Scientist: The target is a bacterial DUF427 domain-containing protein: MTTATWNGTVIAESDDIVTVEGNAYFPRASVREDVLRPSGTHTVCPWKGTASYLSLEVDGQVNTDAAWFYPEPKDAAKEITDRVAFWKGVEVR

The starting nanobody, numbered sequentially along its chain, is: QLQLVESGGGLVQAGGSMRLSCAASRNSGRWFMGWHRQAPGKQRELVAKIYDGYTIYADSVKGRFTISRDNTKNTVYLQMNSLKVEDTAVYYCAAYFDAGDPGYWGQGTQVTVSS

The two are predicted to dock like this:
Amino acid sequence: MTTATWNGTVIAESDDIVTVEGNAYFPRASVREDVLRPSGTHTVCPWKGTASYLSLEVDGQVNTDAAWFYPEPKDAAKEITDRVAFWKGVEVR
Amino acid sequence: QLQLVESGGGLVQAGGSMRLSCAASRNSGRWFMGWHRQAPGKQRELVAKIYDGYTIYADSVKGRFTISRDNTKNTVYLQMNSLKVEDTAVYYCAAYFDAGDPGYWGQGTQVTVSS
């Protein structure tokens, strides 16, 4: 069982993790939707495709762009489609 | 293509300070940027990362190292204070393809901390 925790709150928990380049990718359904906030931030990876970002909001505290996912990954990264990875102080255990 | 060139490494006495620079070949202001290091016989590890003013540090360097950037010069810095022998490594600048995927790397600059 792998958990993602930020600001004292578990925001995702799953046994079904895909690890790519040392980053744990959680199934989208395992992430608490009530803490996710939209972001217009995108980055482009030449082999994974275009990443979309989400912010987290927990107890009135916002962690801007602390999560990312690939909604339309390139073929080499299809296994992480819509899976969510975290950074920026989110602890994954 | 984004090219990264590190400078500022060398020999320093324990307790001393050193500043590393990483010049980017073009505008790097919208990129996740960071510093990694690789000590002899060890895997490369994250030292510090910066995006849009937000910074993250490895626990081993918190309070001693500061990452910063100057977008007018397309340059990222690593200020290293209170250096320890354990900080001896090749230091690499990285630009990331996403928040977790370092995609472009510099050639590295050696930092050696003597006792």

Colleague: All structures and binding changes here are computed predictions, not measurements.

Scientist: The first design is Y54E/A99W. In CDR2, Y54 lies against target W87 and K88. In CDR3, A99 touches target W68 and W87, and its backbone hydrogen-bonds to target Y53.

Colleague: It is predicted to bind far more weakly, with no reliable pose. Tryptophan may be too large for that aromatic cluster, though glutamate could also hurt.

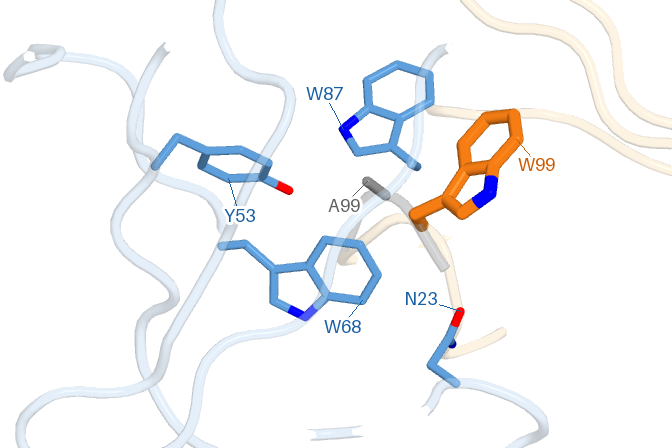
A99W near target Y53, W68 and W87, with the old side chain gray, the new orange and target residues blue. The close-ups each come from a single predicted structure, whose polar contacts are dashed; only those that persist from model to model count as bonds in the text.

Scientist: What about F97L/D98N? F97 rests on target C45 and P46, with a backbone hydrogen bond to T43. D98 salt-bridges target K48, touches W68 and hydrogen-bonds to Y70.

Colleague: Predicted binding is much weaker, and the placement is uncertain. These mutations are conservative, so the ring, the charge or both probably matter.

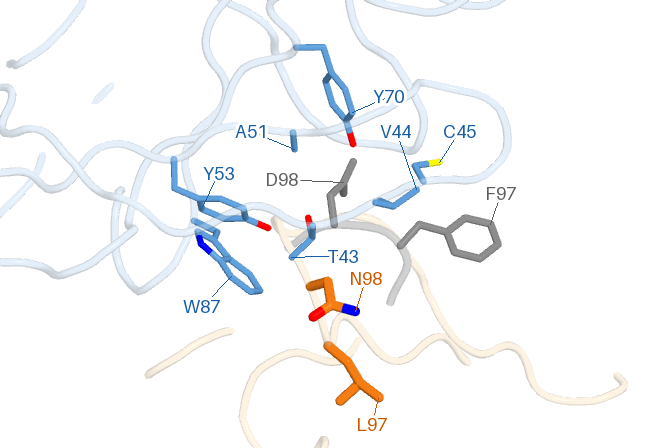
F97L/D98N with target T43, C45 and Y70.

Scientist: And I56D/F97D? I56, in CDR2, contacts target W87 and K88, while F97 covers target C45 and P46.

Colleague: The model expects far weaker binding and finds no convincing pose. Aspartate probably suits the nonpolar patch beneath F97 poorly.

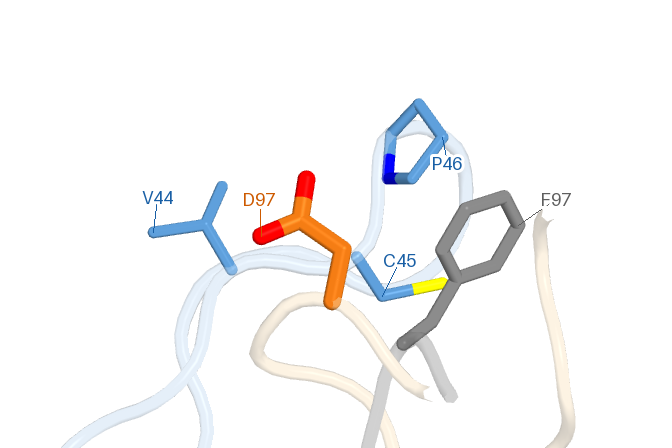
F97D overlaid on the baseline pose, by target C45 and P46.

Scientist: F32V/A99P changes CDR1's F32, which touches target T43, Y53 and W87, and the alanine in the aromatic cluster.

Colleague: This is predicted to bind more tightly and becomes the baseline. V32 touches only target W87. P99 loses the backbone hydrogen bond but nestles against target Y53, W68 and W87, while binder D98 now sits near the like-charged target E21. Proline may fit the rings and stiffen the loop, but either mutation could supply the gain.

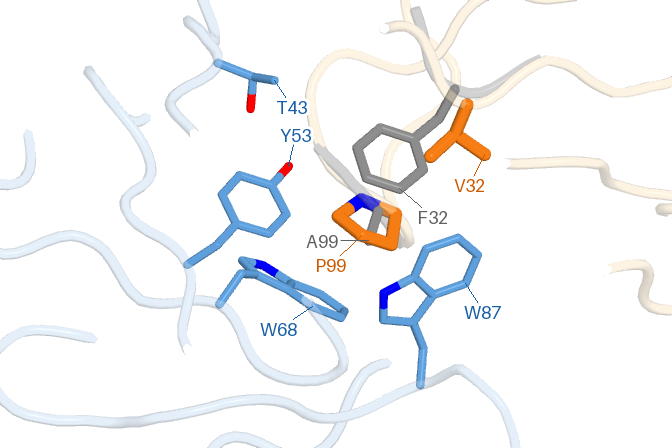
F32V/A99P with target T43, Y53, W68 and W87.

Scientist: Next is V32A/G100L. V32 leans on target W87, and G100's backbone hydrogen-bonds to target N23.

Colleague: Modelled binding weakens sharply, without a dependable pose. There may be no room for a side chain at 100.

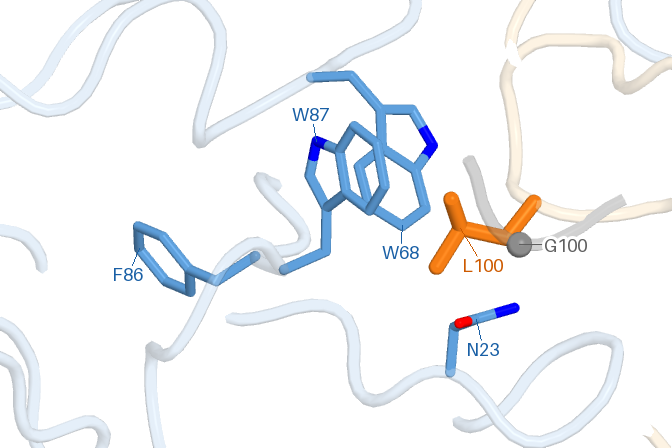
G100L overlaid on the baseline pose, near target N23, W68 and W87.

Scientist: F97D/P99D replaces the rings lying on target C45 and P46 and on the aromatic cluster.

Colleague: It is expected to bind far more weakly, and its contacts are unresolved. Burying carboxylates on those surfaces would likely be costly.

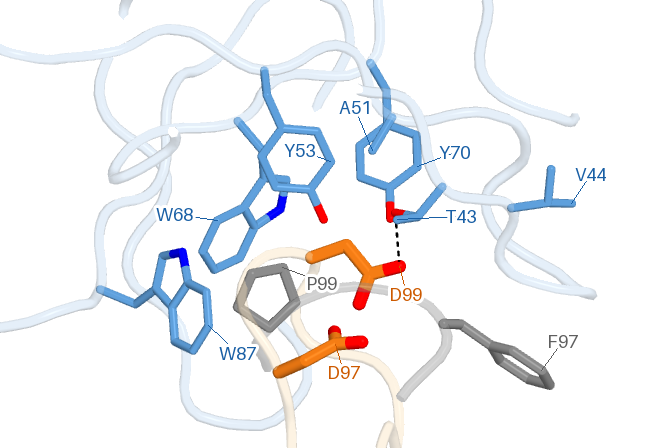
F97D/P99D with target T43, Y53, W68 and W87.

Scientist: How does D98I/P99D fare? D98 pairs with target K48 and now hydrogen-bonds to both W68 and Y70, beside P99's aromatic contacts.

Colleague: Much weaker binding is predicted, with no clear placement. Isoleucine cannot make those polar bonds, and aspartate probably mismatches the rings.

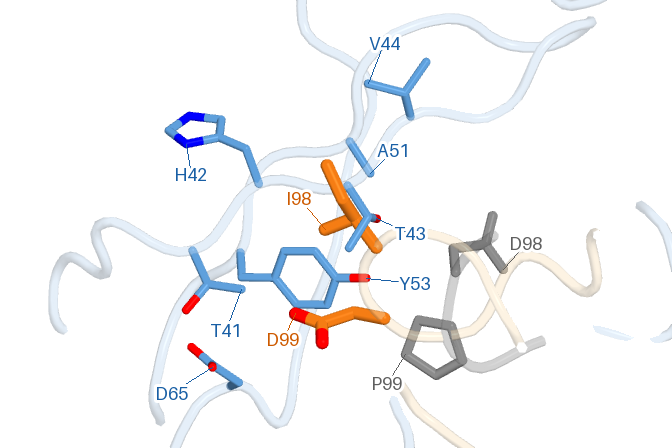
D98I/P99D overlaid on the baseline pose, with target T43, Y53 and D65.

Scientist: D98F/P99L puts hydrophobic residues at those same polar and aromatic contacts.

Colleague: Again the prediction is far weaker binding and an unreliable pose. Keeping 99 nonpolar is not enough, perhaps because D98's bonds are gone.

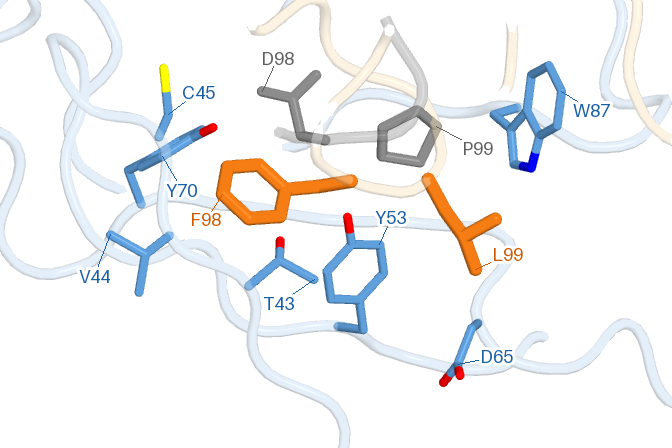
D98F/P99L with target Y53, Y70 and W87.

Scientist: What of Y51R/D101W? CDR2's Y51 hydrogen-bonds to target D65 and touches W87. CDR3's D101 salt-bridges target K48 but abuts the acidic E21.

Colleague: It is predicted to bind far more weakly. R51 salt-bridges target D65 and still touches W87, but W101 retains only target E21, and binder D98 loses its hydrogen bond to target W68. Those losses plausibly outweigh the new charge pair.

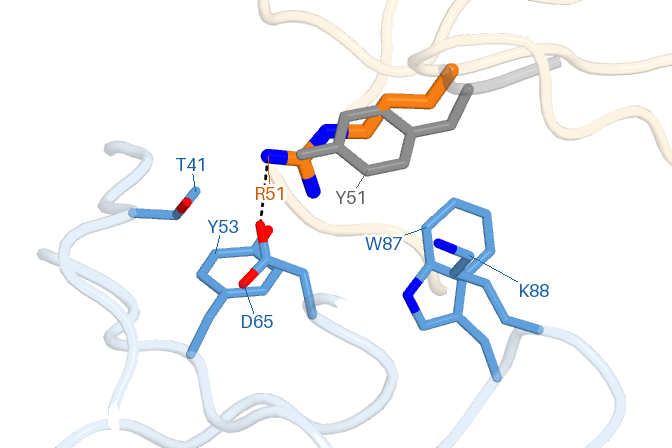
Y51R near target D65 and W87.

Scientist: In Y54W/D98K, the tyrosine touches target K88 and hydrogen-bonds to the G89 backbone, and the aspartate pairs with target K48.

Colleague: Computed binding is much weaker, leaving the geometry in doubt. The new lysine may be repelled by target K48.

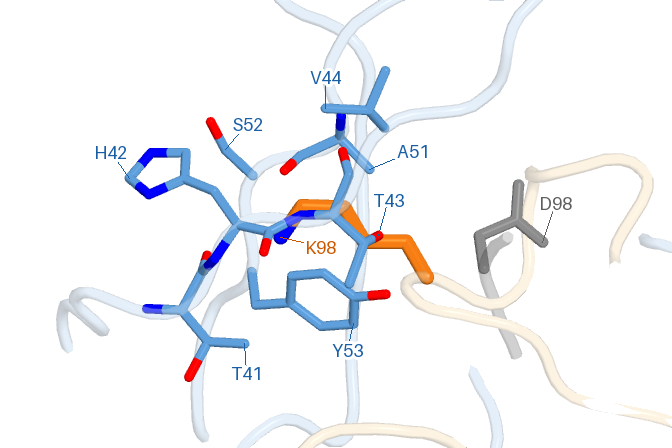
D98K overlaid on the baseline pose, with target T43, V44 and Y53.

Scientist: F97Q/G100D alters both residues whose backbones bond to target T43 and N23.

Colleague: The model has it binding far more weakly, in no settled orientation. Glutamine may pack less well, and aspartate may crowd the glycine's space.

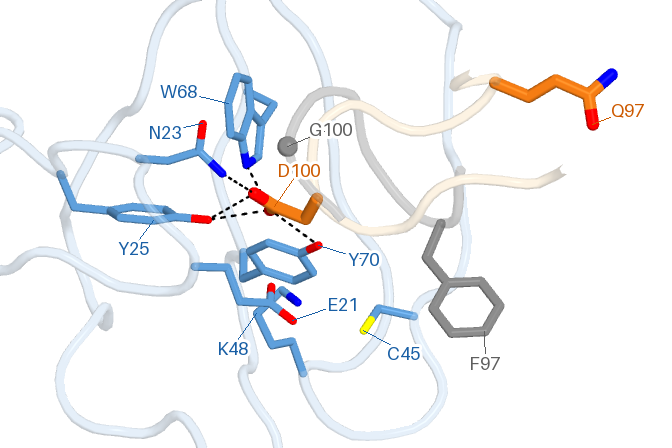
F97Q/G100D with target E21, N23 and C45.

Scientist: And Y54H/D101S? Y54 meets target K88 and G89, and D101 lies by target E21 and K48.

Colleague: Predicted binding is about the same, so the baseline stays. H54 keeps target K88 but loses the G89 bond, while S101 hydrogen-bonds to target E21 and K48. Relieving repulsion may offset the lost salt bridge.

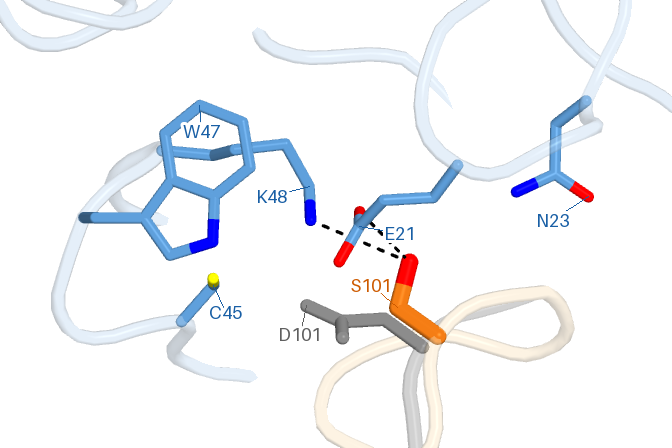
D101S near target E21 and K48.

Scientist: R30N/I56D changes a CDR1 arginine with no lasting contact and the isoleucine touching target W87.

Colleague: Tighter binding is predicted, and both mutations join the baseline. Neither new residue holds a steady contact, though binder Y54 regains target W87, so the contacts explain little. This does suggest that F97D was the liability in I56D/F97D.

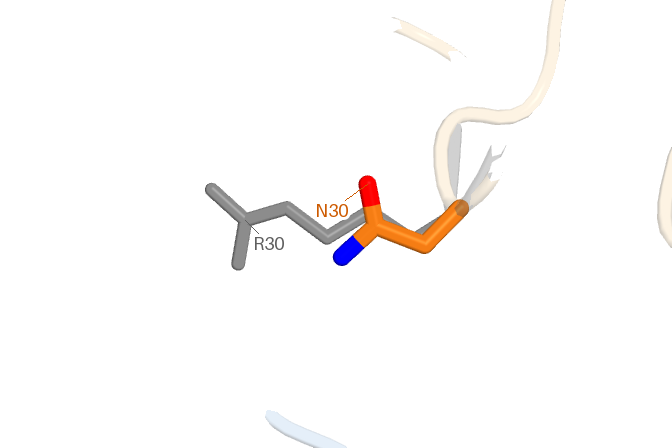
R30N, with no target residue near enough to draw.

Scientist: Consider G100D/P102E. G100 bonds to target N23, while P102, also in CDR3, has no stable partner.

Colleague: That is expected to bind much more weakly, with no trustworthy pose. Losing glycine is again a suspect, as is extra acid near target E21.

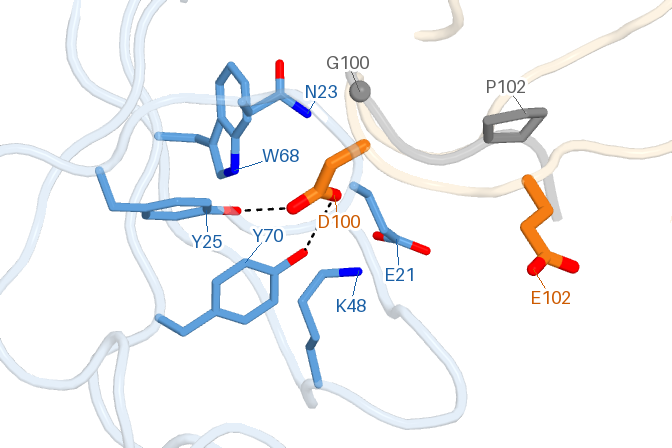
G100D/P102E with target E21, N23 and K48.

Scientist: Y51K/D98P replaces the tyrosine at target D65 and W87, and the aspartate at target K48, W68 and Y70.

Colleague: Predicted binding falls steeply, and the pose is uncertain. Every D98 replacement has accompanied a large loss, suggesting its carboxylate matters, although none comes alone.

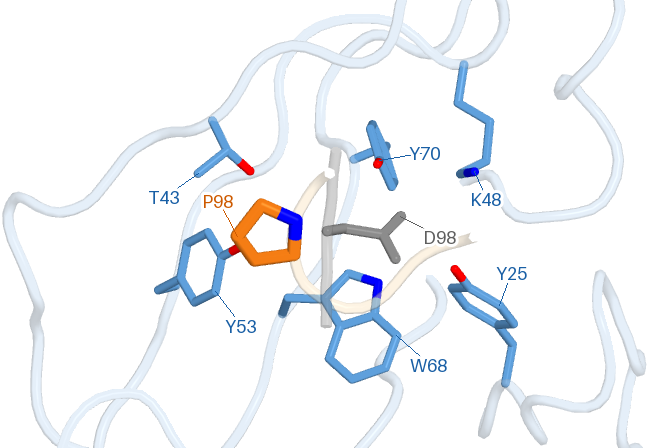
D98P overlaid on the baseline pose, by target K48, W68 and Y70.

Scientist: What does K49E/Y51V do? Both CDR2 residues touch target W87, and Y51 also bonds to target D65.

Colleague: It is modelled as binding far more weakly, without a firm placement. Valine probably cannot reach as far, and glutamate may be unwelcome near target D65.

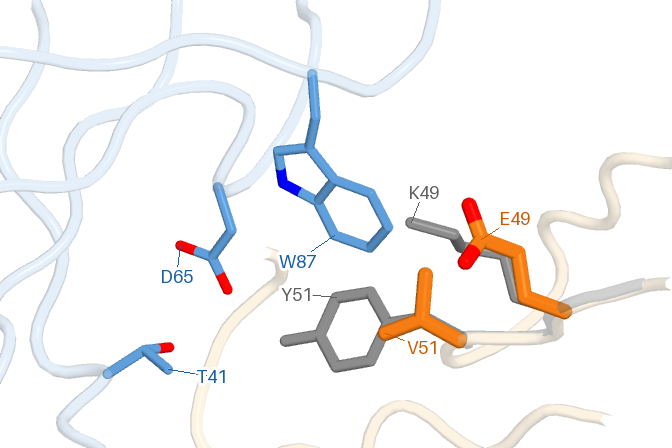
K49E/Y51V overlaid on the baseline pose, by target D65 and W87.

Scientist: V32W/G100L enlarges the residues meeting target W87 and N23.

Colleague: Much weaker binding is computed, with no dependable contacts. G100L fares badly whether 32 shrinks or grows, which points toward the leucine without proving it.

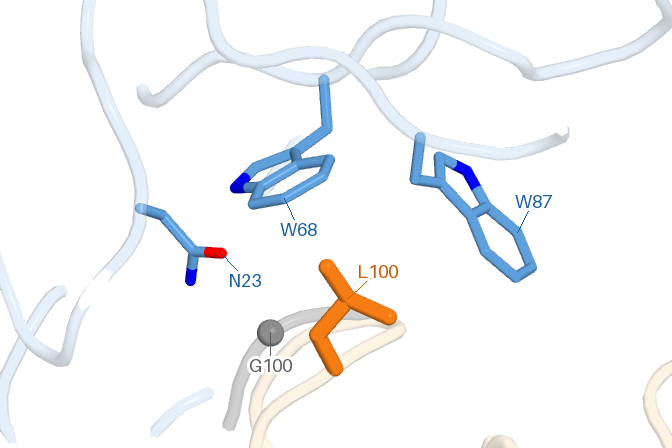
G100L near target N23, W68 and W87.

Scientist: With F97R/D101L, the ring on target C45 and P46 changes, as does the acid paired with target K48.

Colleague: The prediction is far weaker binding and an unclear pose. Charge on a nonpolar patch and a hydrophobe among charges both look mismatched.

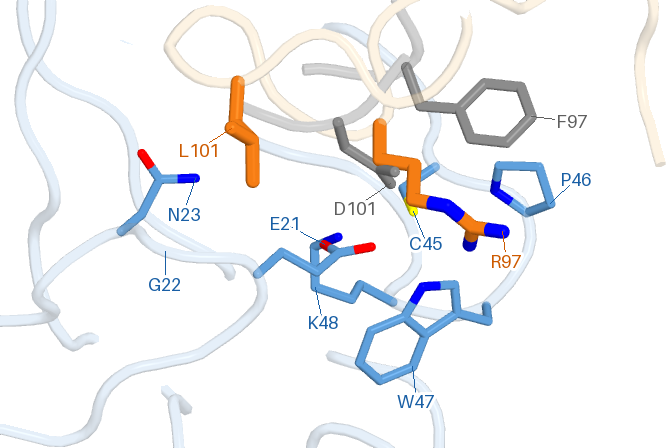
F97R/D101L with target E21, C45, P46 and K48.

Scientist: And W31R/Y51R? CDR1's W31 has no persistent contact, and Y51 meets target D65 and W87.

Colleague: It is predicted to bind more tightly and becomes the baseline. R31 hydrogen-bonds to the target's V44 backbone, and R51 salt-bridges target D65 while touching W87. Binder N30 now touches target T41 and bonds to the H42 backbone, and binder D98 adds packing against target Y70. Either arginine could help, and the Y51R/D101W loss now seems more attributable to D101W.

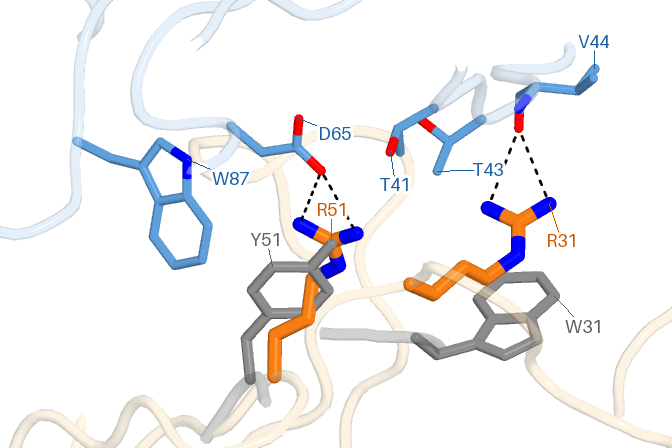
W31R/Y51R with target V44, D65 and W87.

Scientist: Which design is best overall?

Colleague: The one carrying R30N/W31R/F32V/Y51R/I56D/A99P, which has a confidently modelled interface and is predicted to bind far more tightly than the start: QLQLVESGGGLVQAGGSMRLSCAASRNSGNRVMGWHRQAPGKQRELVAKIRDGYTDYADSVKGRFTISRDNTKNTVYLQMNSLKVEDTAVYYCAAYFDPGDPGYWGQGTQVTVSS

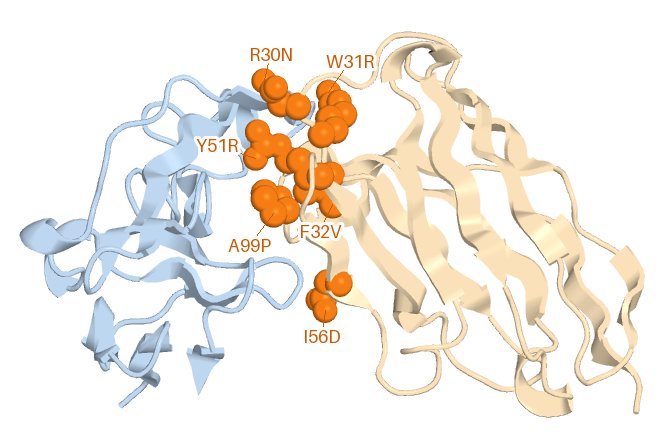
The final complex, with the target pale blue, the binder pale orange and mutated side chains as orange spheres.

Scientist: So what does this target want from a binder?

Colleague: The predictions favor a closely fitted CDR3: phenylalanine at 97 over target C45 and P46, aspartate at 98 for target K48, W68 and Y70, compact proline at 99 in the aromatic cluster, and glycine at 100 by target N23. Position 101 appears to suit small polar residues, aspartate or serine.

Around that loop, they favor asparagine at 30 and arginine at 31 bonding to the target's strand backbone, arginine at 51 facing target D65, and valine at 32 and tyrosine at 54 against target W87. They disfavor charge at 97 or 99, replacing D98 or G100, and large hydrophobes at 99 or 101. Since the mutations all come in pairs, each single-position preference remains an inference.